# Designing a minibinder against a bacterial nucleotidyltransferase domain

The target is a bacterial nucleotidyltransferase domain-containing protein.

Target sequence: MQAVAAVTDDQLEAITKAIRCASDPVGVVLFGSQVSGRVDRDSDIDLLIVEQEPFSRHRSRRKRIADIRRRLPKIGIPYDVLLYATEEVDRWRDARNHVIARALREGRVLYGEGA

Starting binder: SELVRLVDRLVDSDDPDERRRLFDRIQGILARDSRAVIRFVRRARRLARSRRGRRLVRRAARLVQRVEADPGDEEAWAELHFLAFRALHALAAQ

Predicted structure:
């Protein structure tokens, strides 16, 4: 039986393709409840997306997230998009309490470079 | 407090460079100071406008109650940090 909040492999493939069309990611990592299997009706699709280019006055995190979200398939499960640059991943990947470190440790790589 | 001012500023700023600096500074504080995570969640609860952001903050607030009742609950702390960073992203996106 498929729970309302559980994502399928076909949906993950579509999500990955949409992200790759919206950007040129270094990596896409699924994490959180969809990986742990503790999915309930409040579960999100938690995505860590890594892009090479640092954020600046010409490349805002907010606008990039909005662009990516606009391209994601509408599948009835809310998305939680965490967007970081490679320099931020390098800075925080070993910080035990940082979400980047947790996602790389516990996540499932959907595309590119992960843990 | 300094954290509260930074978070208010992040939500109000339209300057991408300022938003980047505020985001970096806030995430550094959250990574290093567990009590700051509690203050962040309480402030974010007042600031979140998106459906996703409000849901994340409500979940985080429930974990705040757990860690205040049992400060040694390492699993609850880990999940609280996790939700706090996700909430930060939601605020940064609004």
């Amino acid at each position: 039986m498929q729970a309302v909040a559980a994502v399928t492999d076909d949906q993950l493939e579509a999500i990955t393709k949409a992200i790759r069309c919206a950007s040129d990611p270094v990596g896409v990592v699924l994490f959180g409840s969809q990986v742990s299997g503790r999915v309930d009706r409040d579960s999100d699709i938690d995505l860590l997306i890594v892009e090479q280019e640092p954020f600046s006055r010409h490349r805002s995190r907010r606008k990039r997230i909005a662009d990516i979200r606009r391209r994601l398939p509408k599948i009835g499960i809310p998305y939680d998009v965490l967007l970081y640059a490679t320099e931020e991943v390098d800075r925080w990947r070993d910080a035990r309490n940082h979400v980047i470190a947790r996602a790389l440790r516990e996540g499932r790589v959907l595309y590119g470079e992960g843990a | 407090s300094e954290l509260v001012r930074l978070v208010d500023r992040l939500v109000d700023s339209d300057d991408p460079d300022e938003r980047r600096r505020l985001f970096d500074r806030i995430q550094g504080i959250l990574a290093r100071d567990s009590r700051a995570v509690i203050r962040f969640v309480r402030r974010a609860r007042r600031l979140a406008r998106s459906r996703r952001g409000r849901r994340l903050v409500r979940r985080a607030a429930r974990l705040v109650q757990r860690v205040e009742a049992d400060p040694g609950d390492e699993e609850a702390w880990a999940e609280l940090h996790f939700l706090a960073f996700r909430a930060l992203h939601a605020l940064a996106a609004q």

Every structure and every verdict on binding here comes from a prediction of the interface, not from a measurement.

## Along helices 2, 4 and 5

Trial 1 makes Asp24Ser/Arg55Leu in the starting binder, and predicted affinity stays about the same. On helix 2, Ser24 removes a negative charge near the target's Glu88 and hydrogen-bonds to its Arg91. On helix 4, Leu55 gives up a salt bridge to the target's Asp44. The effects may cancel, or both may be small. The start remains the running best.

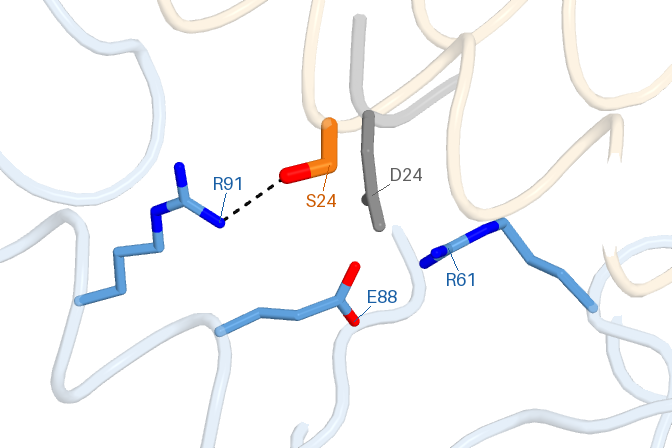
Asp24Ser near target Glu88 and Arg91, with the old side chain gray, the new one orange and target residues blue. Here and below, any dashes link polar atoms that lie close in one sampled model; the description keeps to bonds found in a majority of the models.

With Asp17Asn/Phe23Asn/Ala92Tyr, trial 2 is predicted to bind more weakly. Phe23 on helix 2 lies against the target's Arg61 and Tyr84, whereas the smaller, polar Asn23 finds no lasting partner. Asn17 loses a hydrogen bond to the backbone of target Arg57, while Tyr92 on helix 5 reaches target Arg61. Losing the Phe23 ring is a plausible cause, though the mutations are not tested separately.

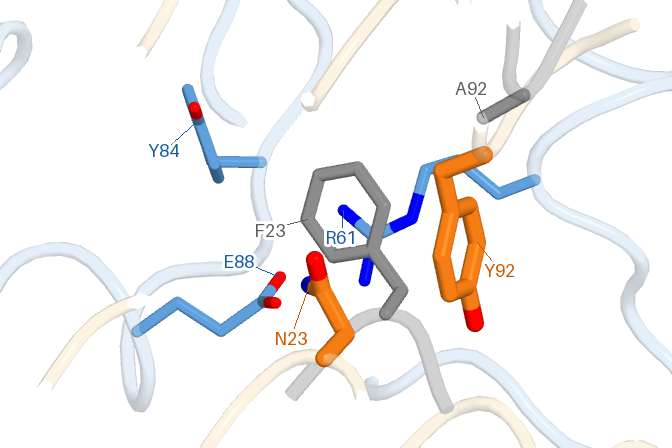
Phe23Asn and Ala92Tyr beside target Arg61, Tyr84 and Glu88.

Trial 3 tries Gln27Leu/Phe82Ile/Arg86Asp, and predicted affinity falls sharply. The variant cannot be placed reliably, so only the old contacts offer clues. Gln27 on helix 2 hydrogen-bonds to the target's His98. On helix 5, Phe82 covers target Phe31 and Val99, and Arg86 forms salt bridges with target Asp44, Asp46 and Asp80. That acidic cluster would probably repel an aspartate.

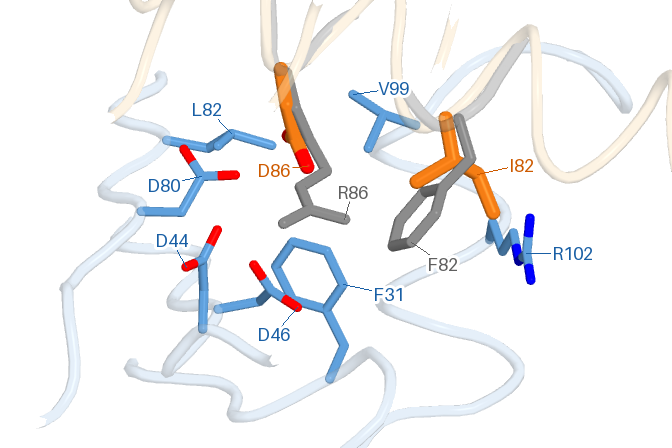
Arg86Asp and Phe82Ile, overlaid on the earlier design's pose, with target Phe31, Asp44, Asp46, Asp80 and Val99.

Arg20Val/Ala78Asp/His89Ile, in trial 4, comes out level in the prediction and is not kept. Val20 touches the target's Phe55 as arginine does, and Asp78 adds a salt bridge to target Arg96. On helix 5, Ile89 loses histidine's hydrogen bond to the backbone of target Leu83 but still rests on the neighboring Leu82 and Tyr84. That bond appears dispensable, at least in this combination.

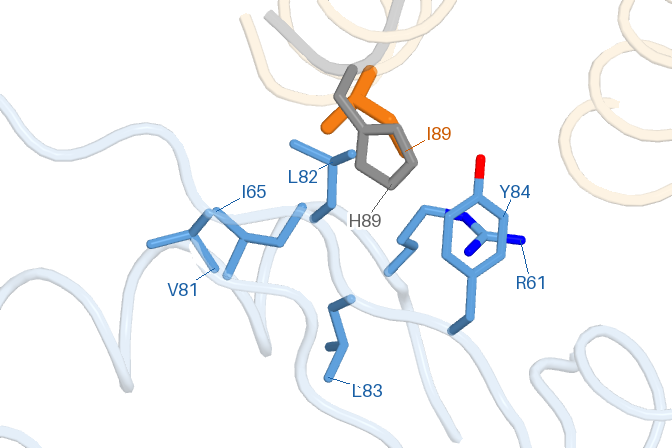
His89Ile against target Leu82, Leu83 and Tyr84.

Trial 5, Glu75Asp, leaves predicted affinity essentially unchanged. Neither side chain at this helix 5 position makes a persistent contact with the target, so shortening it while keeping its charge probably has little to act on.

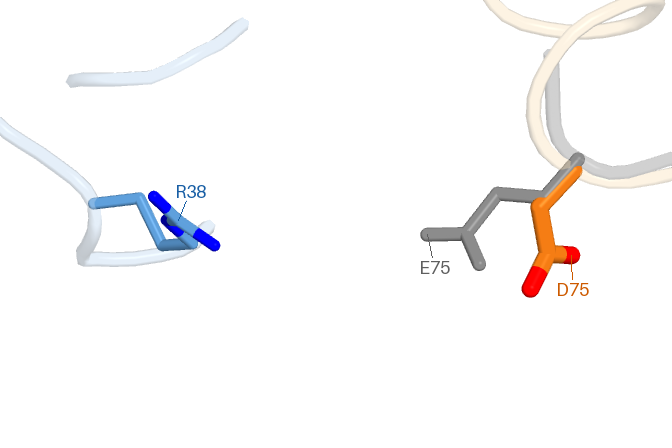
Glu75Asp, shown with target Arg38.

## Helix 5 and the target's strands

Trial 6 introduces Phe23Gln/Arg86Phe, which is expected to reduce affinity greatly. Phe86 lies against the target's Phe31, Asp46, Asp80 and Leu82, but a neutral ring cannot replace arginine's salt bridges. Covering carboxylates without supplying a charged or hydrogen-bonding partner is generally costly. Gln23 also leaves target Tyr84 and only grazes Arg61, so either mutation could account for much of the loss.

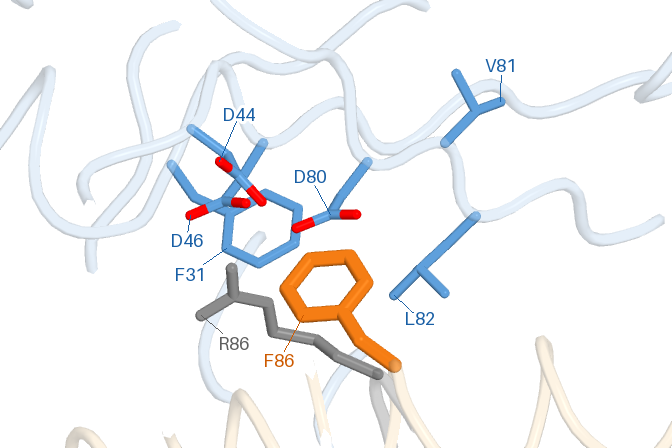
Arg86Phe among target Phe31, Asp44, Asp46, Asp80 and Leu82.

In trial 7, His89Glu alone comes out far behind in the prediction. Glu89 stays against the target's Leu82, loses the backbone bond to Leu83, and trades packing on Tyr84 for a hydrogen bond to it. Holding this particular carboxylate against a largely nonpolar surface may cost more in lost hydration than the new bond returns, although the contacts do not fully explain so large a drop.

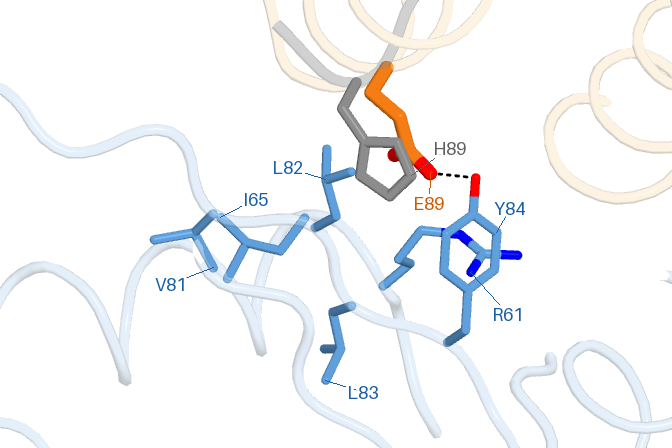
His89Glu beside target Leu82, Leu83 and Tyr84.

Trial 8 makes Ala92Thr, and predicted affinity rises. Near the end of helix 5, alanine hardly reaches the target's Arg62, while threonine settles against its Arg61. Arginine offers a long carbon stem as well as a charge, and a modestly larger neighbor may make use of it. Tyr92 reaches the same residue in trial 2, where the other mutations could mask any benefit. This variant becomes the running best.

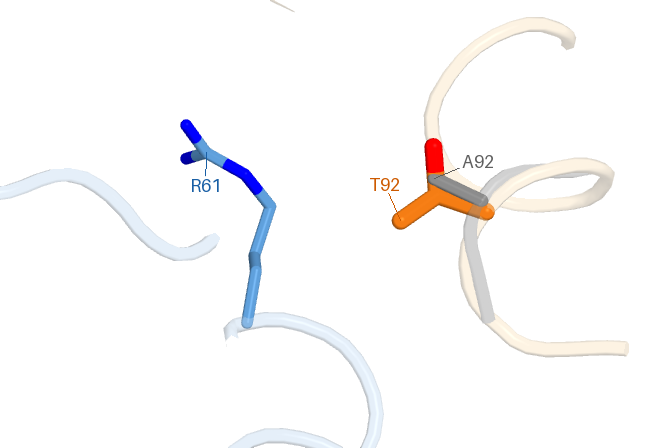
Ala92Thr next to target Arg61.

Val11Ala/His89Asn, in trial 9, is predicted to bind more tightly. Position 11 on helix 1 has no stable target contact before or after. Asn89 keeps the packing on target Leu82 and Tyr84 and hydrogen-bonds to Tyr84, which the binder's Gln27 now engages too. Unlike Glu89, the small neutral amide gains this bond without giving up the packing. It is the likelier contributor, though an indirect effect of Ala11 is possible. Both mutations are carried forward.

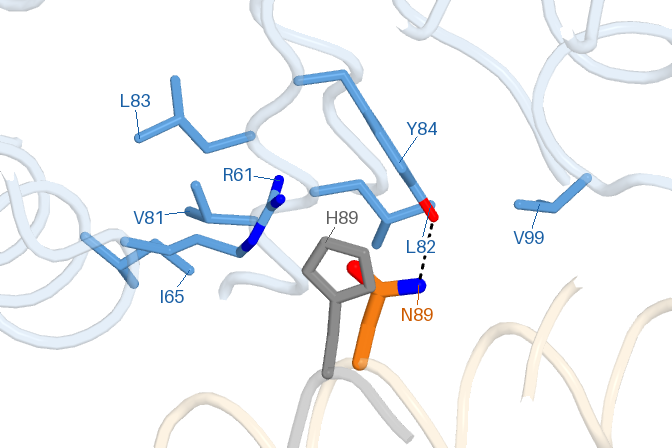
His89Asn with target Leu82, Leu83, Tyr84 and Val99.

## Around the target's Asn97 and Arg102

Trial 10 changes helix 5 with Ala78Pro/Glu79Asp/Phe82Thr, and predicted affinity holds steady. Pro78 keeps the backbone hydrogen bond to the target's Arg102, and Asp79 keeps the salt bridge to it. Thr82 leaves target Phe31 and Val99 but hydrogen-bonds to the same arginine, which may offset the lost ring. The running best is unchanged.

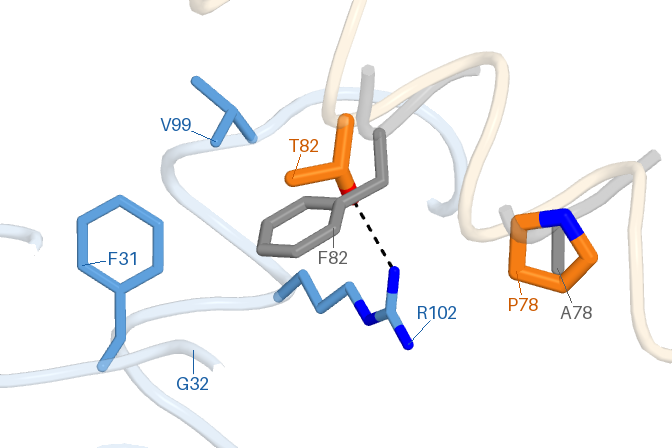
Phe82Thr and Ala78Pro near target Phe31, Val99 and Arg102.

For Pro16Ala/Ala31Glu/Ala93Ser, trial 11, the prediction is roughly a tie, and none is kept. Ala16 still meets the target's Arg57 and Ser60, and Ser93 its Ile65. Glu31 on helix 2 turns a marginal contact into packing on target Trp92 and Asn97, with hydrogen bonds to the backbone from Arg96 to His98. Such bonds replace bonds to water, which may be why the richer interface brings no net gain.

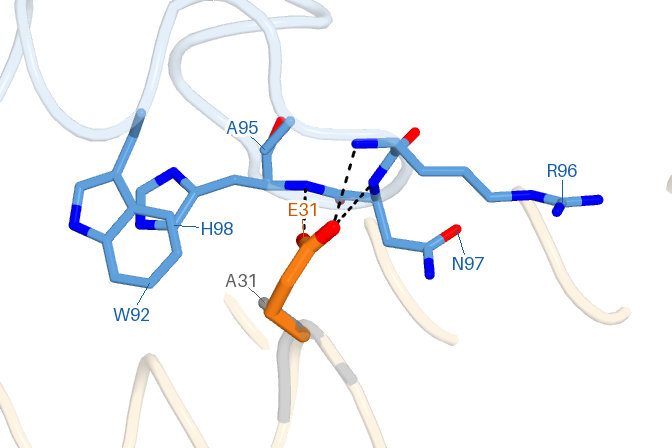
Ala31Glu beside target Trp92, Arg96, Asn97 and His98.

## The middle of helices 2 and 5

Trial 12 makes Gln27Leu/Arg86Gln and is predicted to bind far more weakly, with no trustworthy bound arrangement. In the running best, Gln27 hydrogen-bonds to target Tyr84 and His98, which a leucine side chain cannot do. Gln86 is polar but lacks the charge that complements the target's aspartates. Every trial so far that replaces Arg86 fares very poorly, suggesting that the charge matters, though other mutations always accompany it.

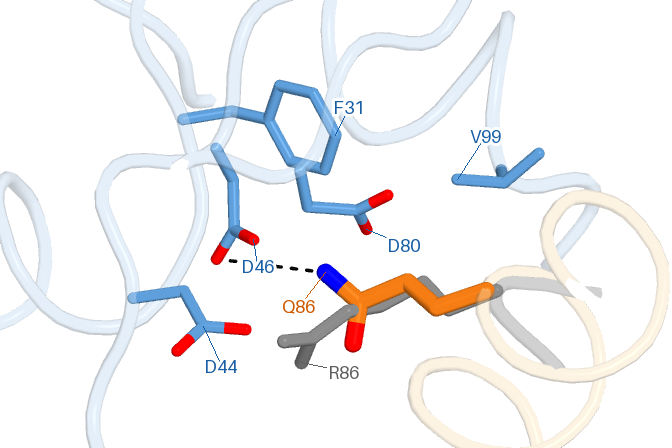
Arg86Gln, shown with target Asp44, Asp46 and Asp80.

With Arg20Tyr/Phe23Asp in trial 13, predicted affinity falls steeply. Tyr20 keeps contact with the target's Phe55 and adds a hydrogen bond to its Glu87. Asp23 forms a salt bridge with target Arg61, but abandons Tyr84 and brings a negative charge close to Glu88. The binder's Asp14 also loses its salt bridge to target Arg62. As in trials 2 and 6, a polar residue seems a poor substitute for Phe23.

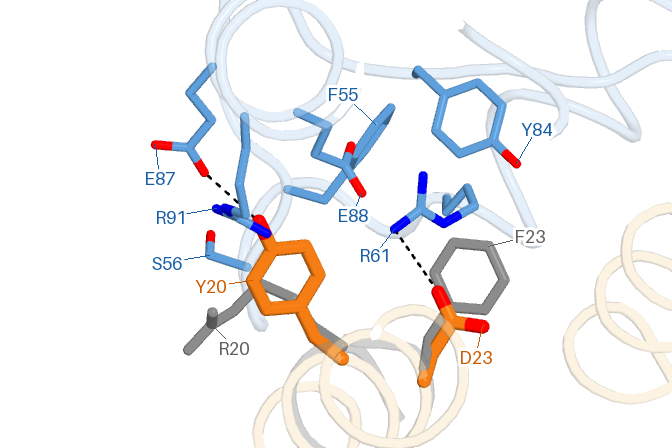
Arg20Tyr and Phe23Asp among target Phe55, Arg61, Tyr84, Glu87 and Glu88.

Trial 14, His81Gln/Phe82Tyr/Asn89Asp, is expected to leave affinity about where it is, and is set aside. Gln81 adds a hydrogen bond to the target's Asn97, and Tyr82 retains target Val99 and Arg102 but not Phe31. Asp89 still hydrogen-bonds to target Tyr84, despite lying near the like charge of Asp80. Negative charge alone is therefore a doubtful explanation for trial 7: side-chain length may matter, or the accompanying mutations may compensate here.

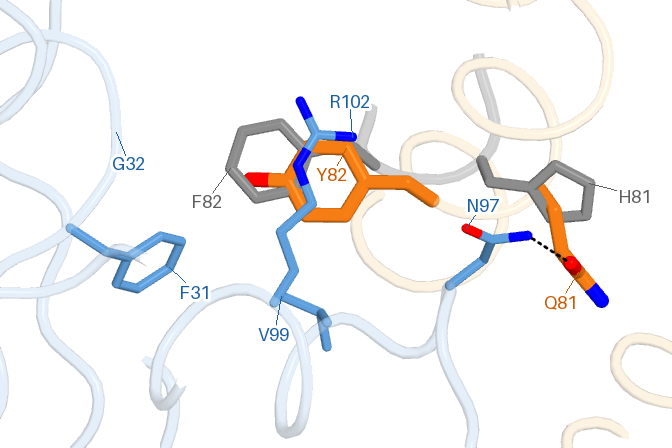
Phe82Tyr and His81Gln near target Phe31, Asn97, Val99 and Arg102.

Phe85Asp/Gln94Gly, in trial 15, comes out far behind in the prediction. Phe85 on helix 5 rests on the target's His98 and Val99. Asp85 still touches Val99 and hydrogen-bonds to its backbone, but loses His98. At the binder's C-terminus, Gly94 loses a backbone hydrogen bond to target Arg62. Exchanging a broad nonpolar ring for a small charged group is a likely cause, but the glycine may contribute.

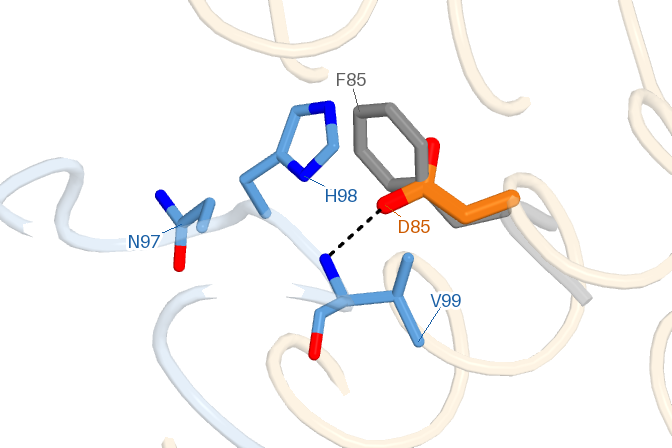
Phe85Asp against target Asn97, His98 and Val99.

## Around the target's Arg61 and Arg62

Trial 16 combines Pro16Asp/Ala31Val/Arg52Leu, which is expected to enhance affinity. At the start of helix 2, proline simply touches the target's Arg57 and Ser60, whereas Asp16 hydrogen-bonds to Ser60 and forms a salt bridge with Arg62, suiting this basic stretch. Val31 fits against target Trp92, Ala95 and His98, a patch alanine scarcely reaches. On helix 4, Leu52 gives up a salt bridge to target Asp80 but stays against it, and removes a positive charge near target Arg69. Any of these could help, and all three enter the running best.

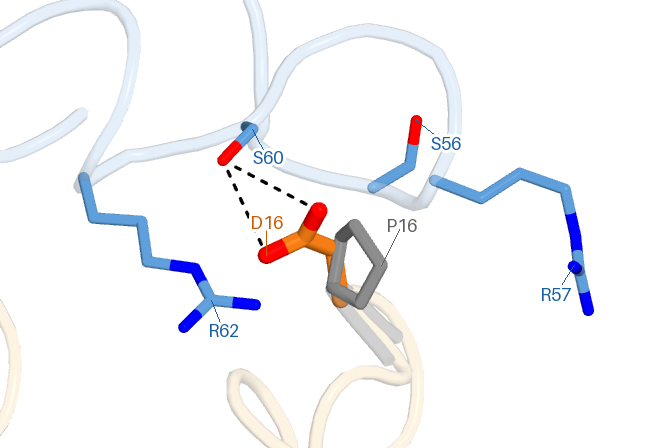
Pro16Asp with target Arg57, Ser60 and Arg62.

Trial 17 tests Phe23Ser/Asn89Phe, and predicted affinity falls. Phe89 spreads across the target's Arg61, Ile65 and Leu82 through Tyr84, but the hydrogen bonds from binder positions 89 and 27 to Tyr84 disappear. Ser23 no longer holds on to the target. A ring arriving from helix 5 apparently does not make up for these losses, even though it touches Phe23's former partners.

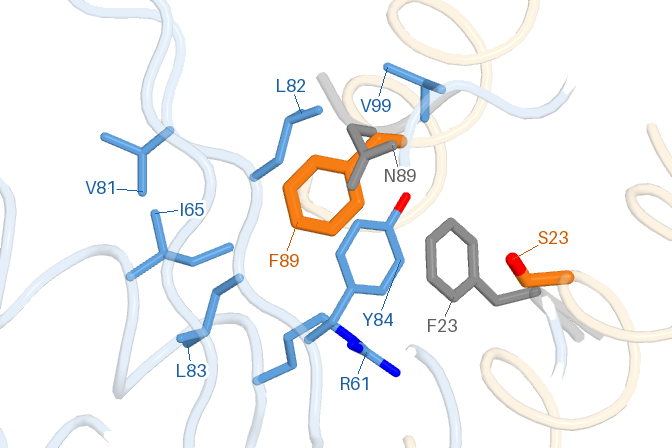
Asn89Phe and Phe23Ser near target Arg61, Ile65, Leu82 and Tyr84.

Ser13Asp, in trial 18, makes no appreciable difference to predicted affinity and is not adopted. Both versions of this binder loop residue only brush the target's Arg62. No salt bridge forms, so the opposite charge is probably not placed well enough to help.

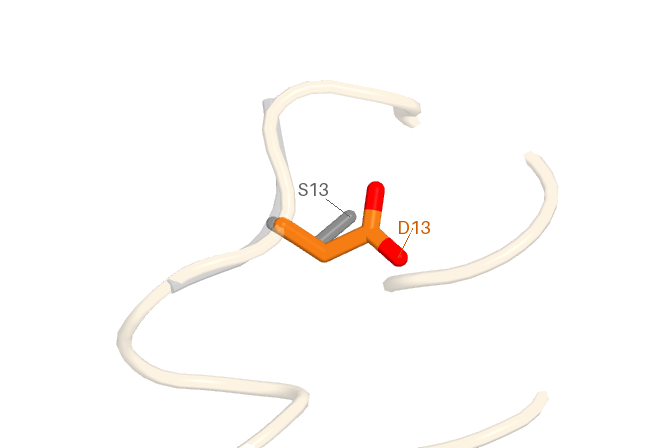
Ser13Asp, with no target residue close enough to be drawn.

## The whole interface

The overall best is the design from trial 16, which carries Val11Ala/Pro16Asp/Ala31Val/Arg52Leu/His89Asn/Ala92Thr. It is predicted to bind far more tightly than the start, and its interface is modelled with confidence.

Final binder: SELVRLVDRLADSDDDDERRRLFDRIQGILVRDSRAVIRFVRRARRLARSRLGRRLVRRAARLVQRVEADPGDEEAWAELHFLAFRALNALTAQ

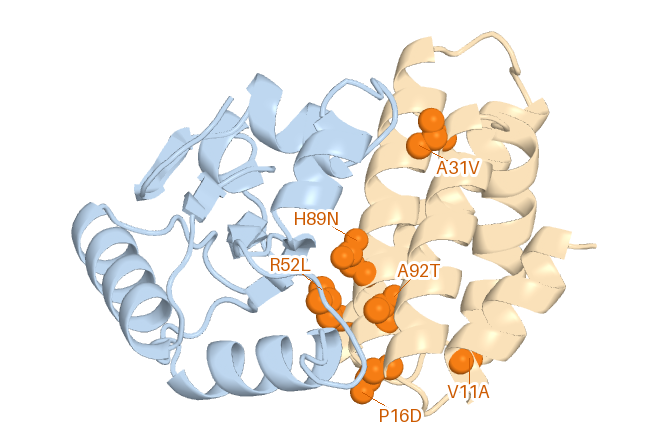
The final complex, with the target pale blue, the binder pale orange and side chains that differ from the start as orange spheres.

The predictions favor a binder that holds this target with helices 2 and 5. The apparent anchors are Arg86, facing the target's Asp44, Asp46 and Asp80; an aromatic ring at 23, on target Arg61 and Tyr84; and another at 85, on target His98 and Val99. Gln27 supports them by hydrogen-bonding to target Tyr84 and His98. All these assignments are inferred from combined mutations.

Around that core, the predictions favor threonine at 92, the only gain isolated by a single mutation, although its contact with target Arg61 is not evident in the final model. As parts of combinations, they also favor a small neutral amide at 89, an acid at 16 near target Arg62, a compact nonpolar residue at 31 against target Trp92, and leucine at 52. Binder positions 13 and 75 are indifferent to the changes tried, and 78, 79, 81 and 82 accept substitutes that keep contact with target Arg102 or Asn97.

The predictions disfavor removing the positive charge at 86, putting polar or acidic residues in place of the rings at 23 and 85, glutamate at 89, and possibly leucine at 27. They favor preserving these central contacts while adjusting size and charge around them.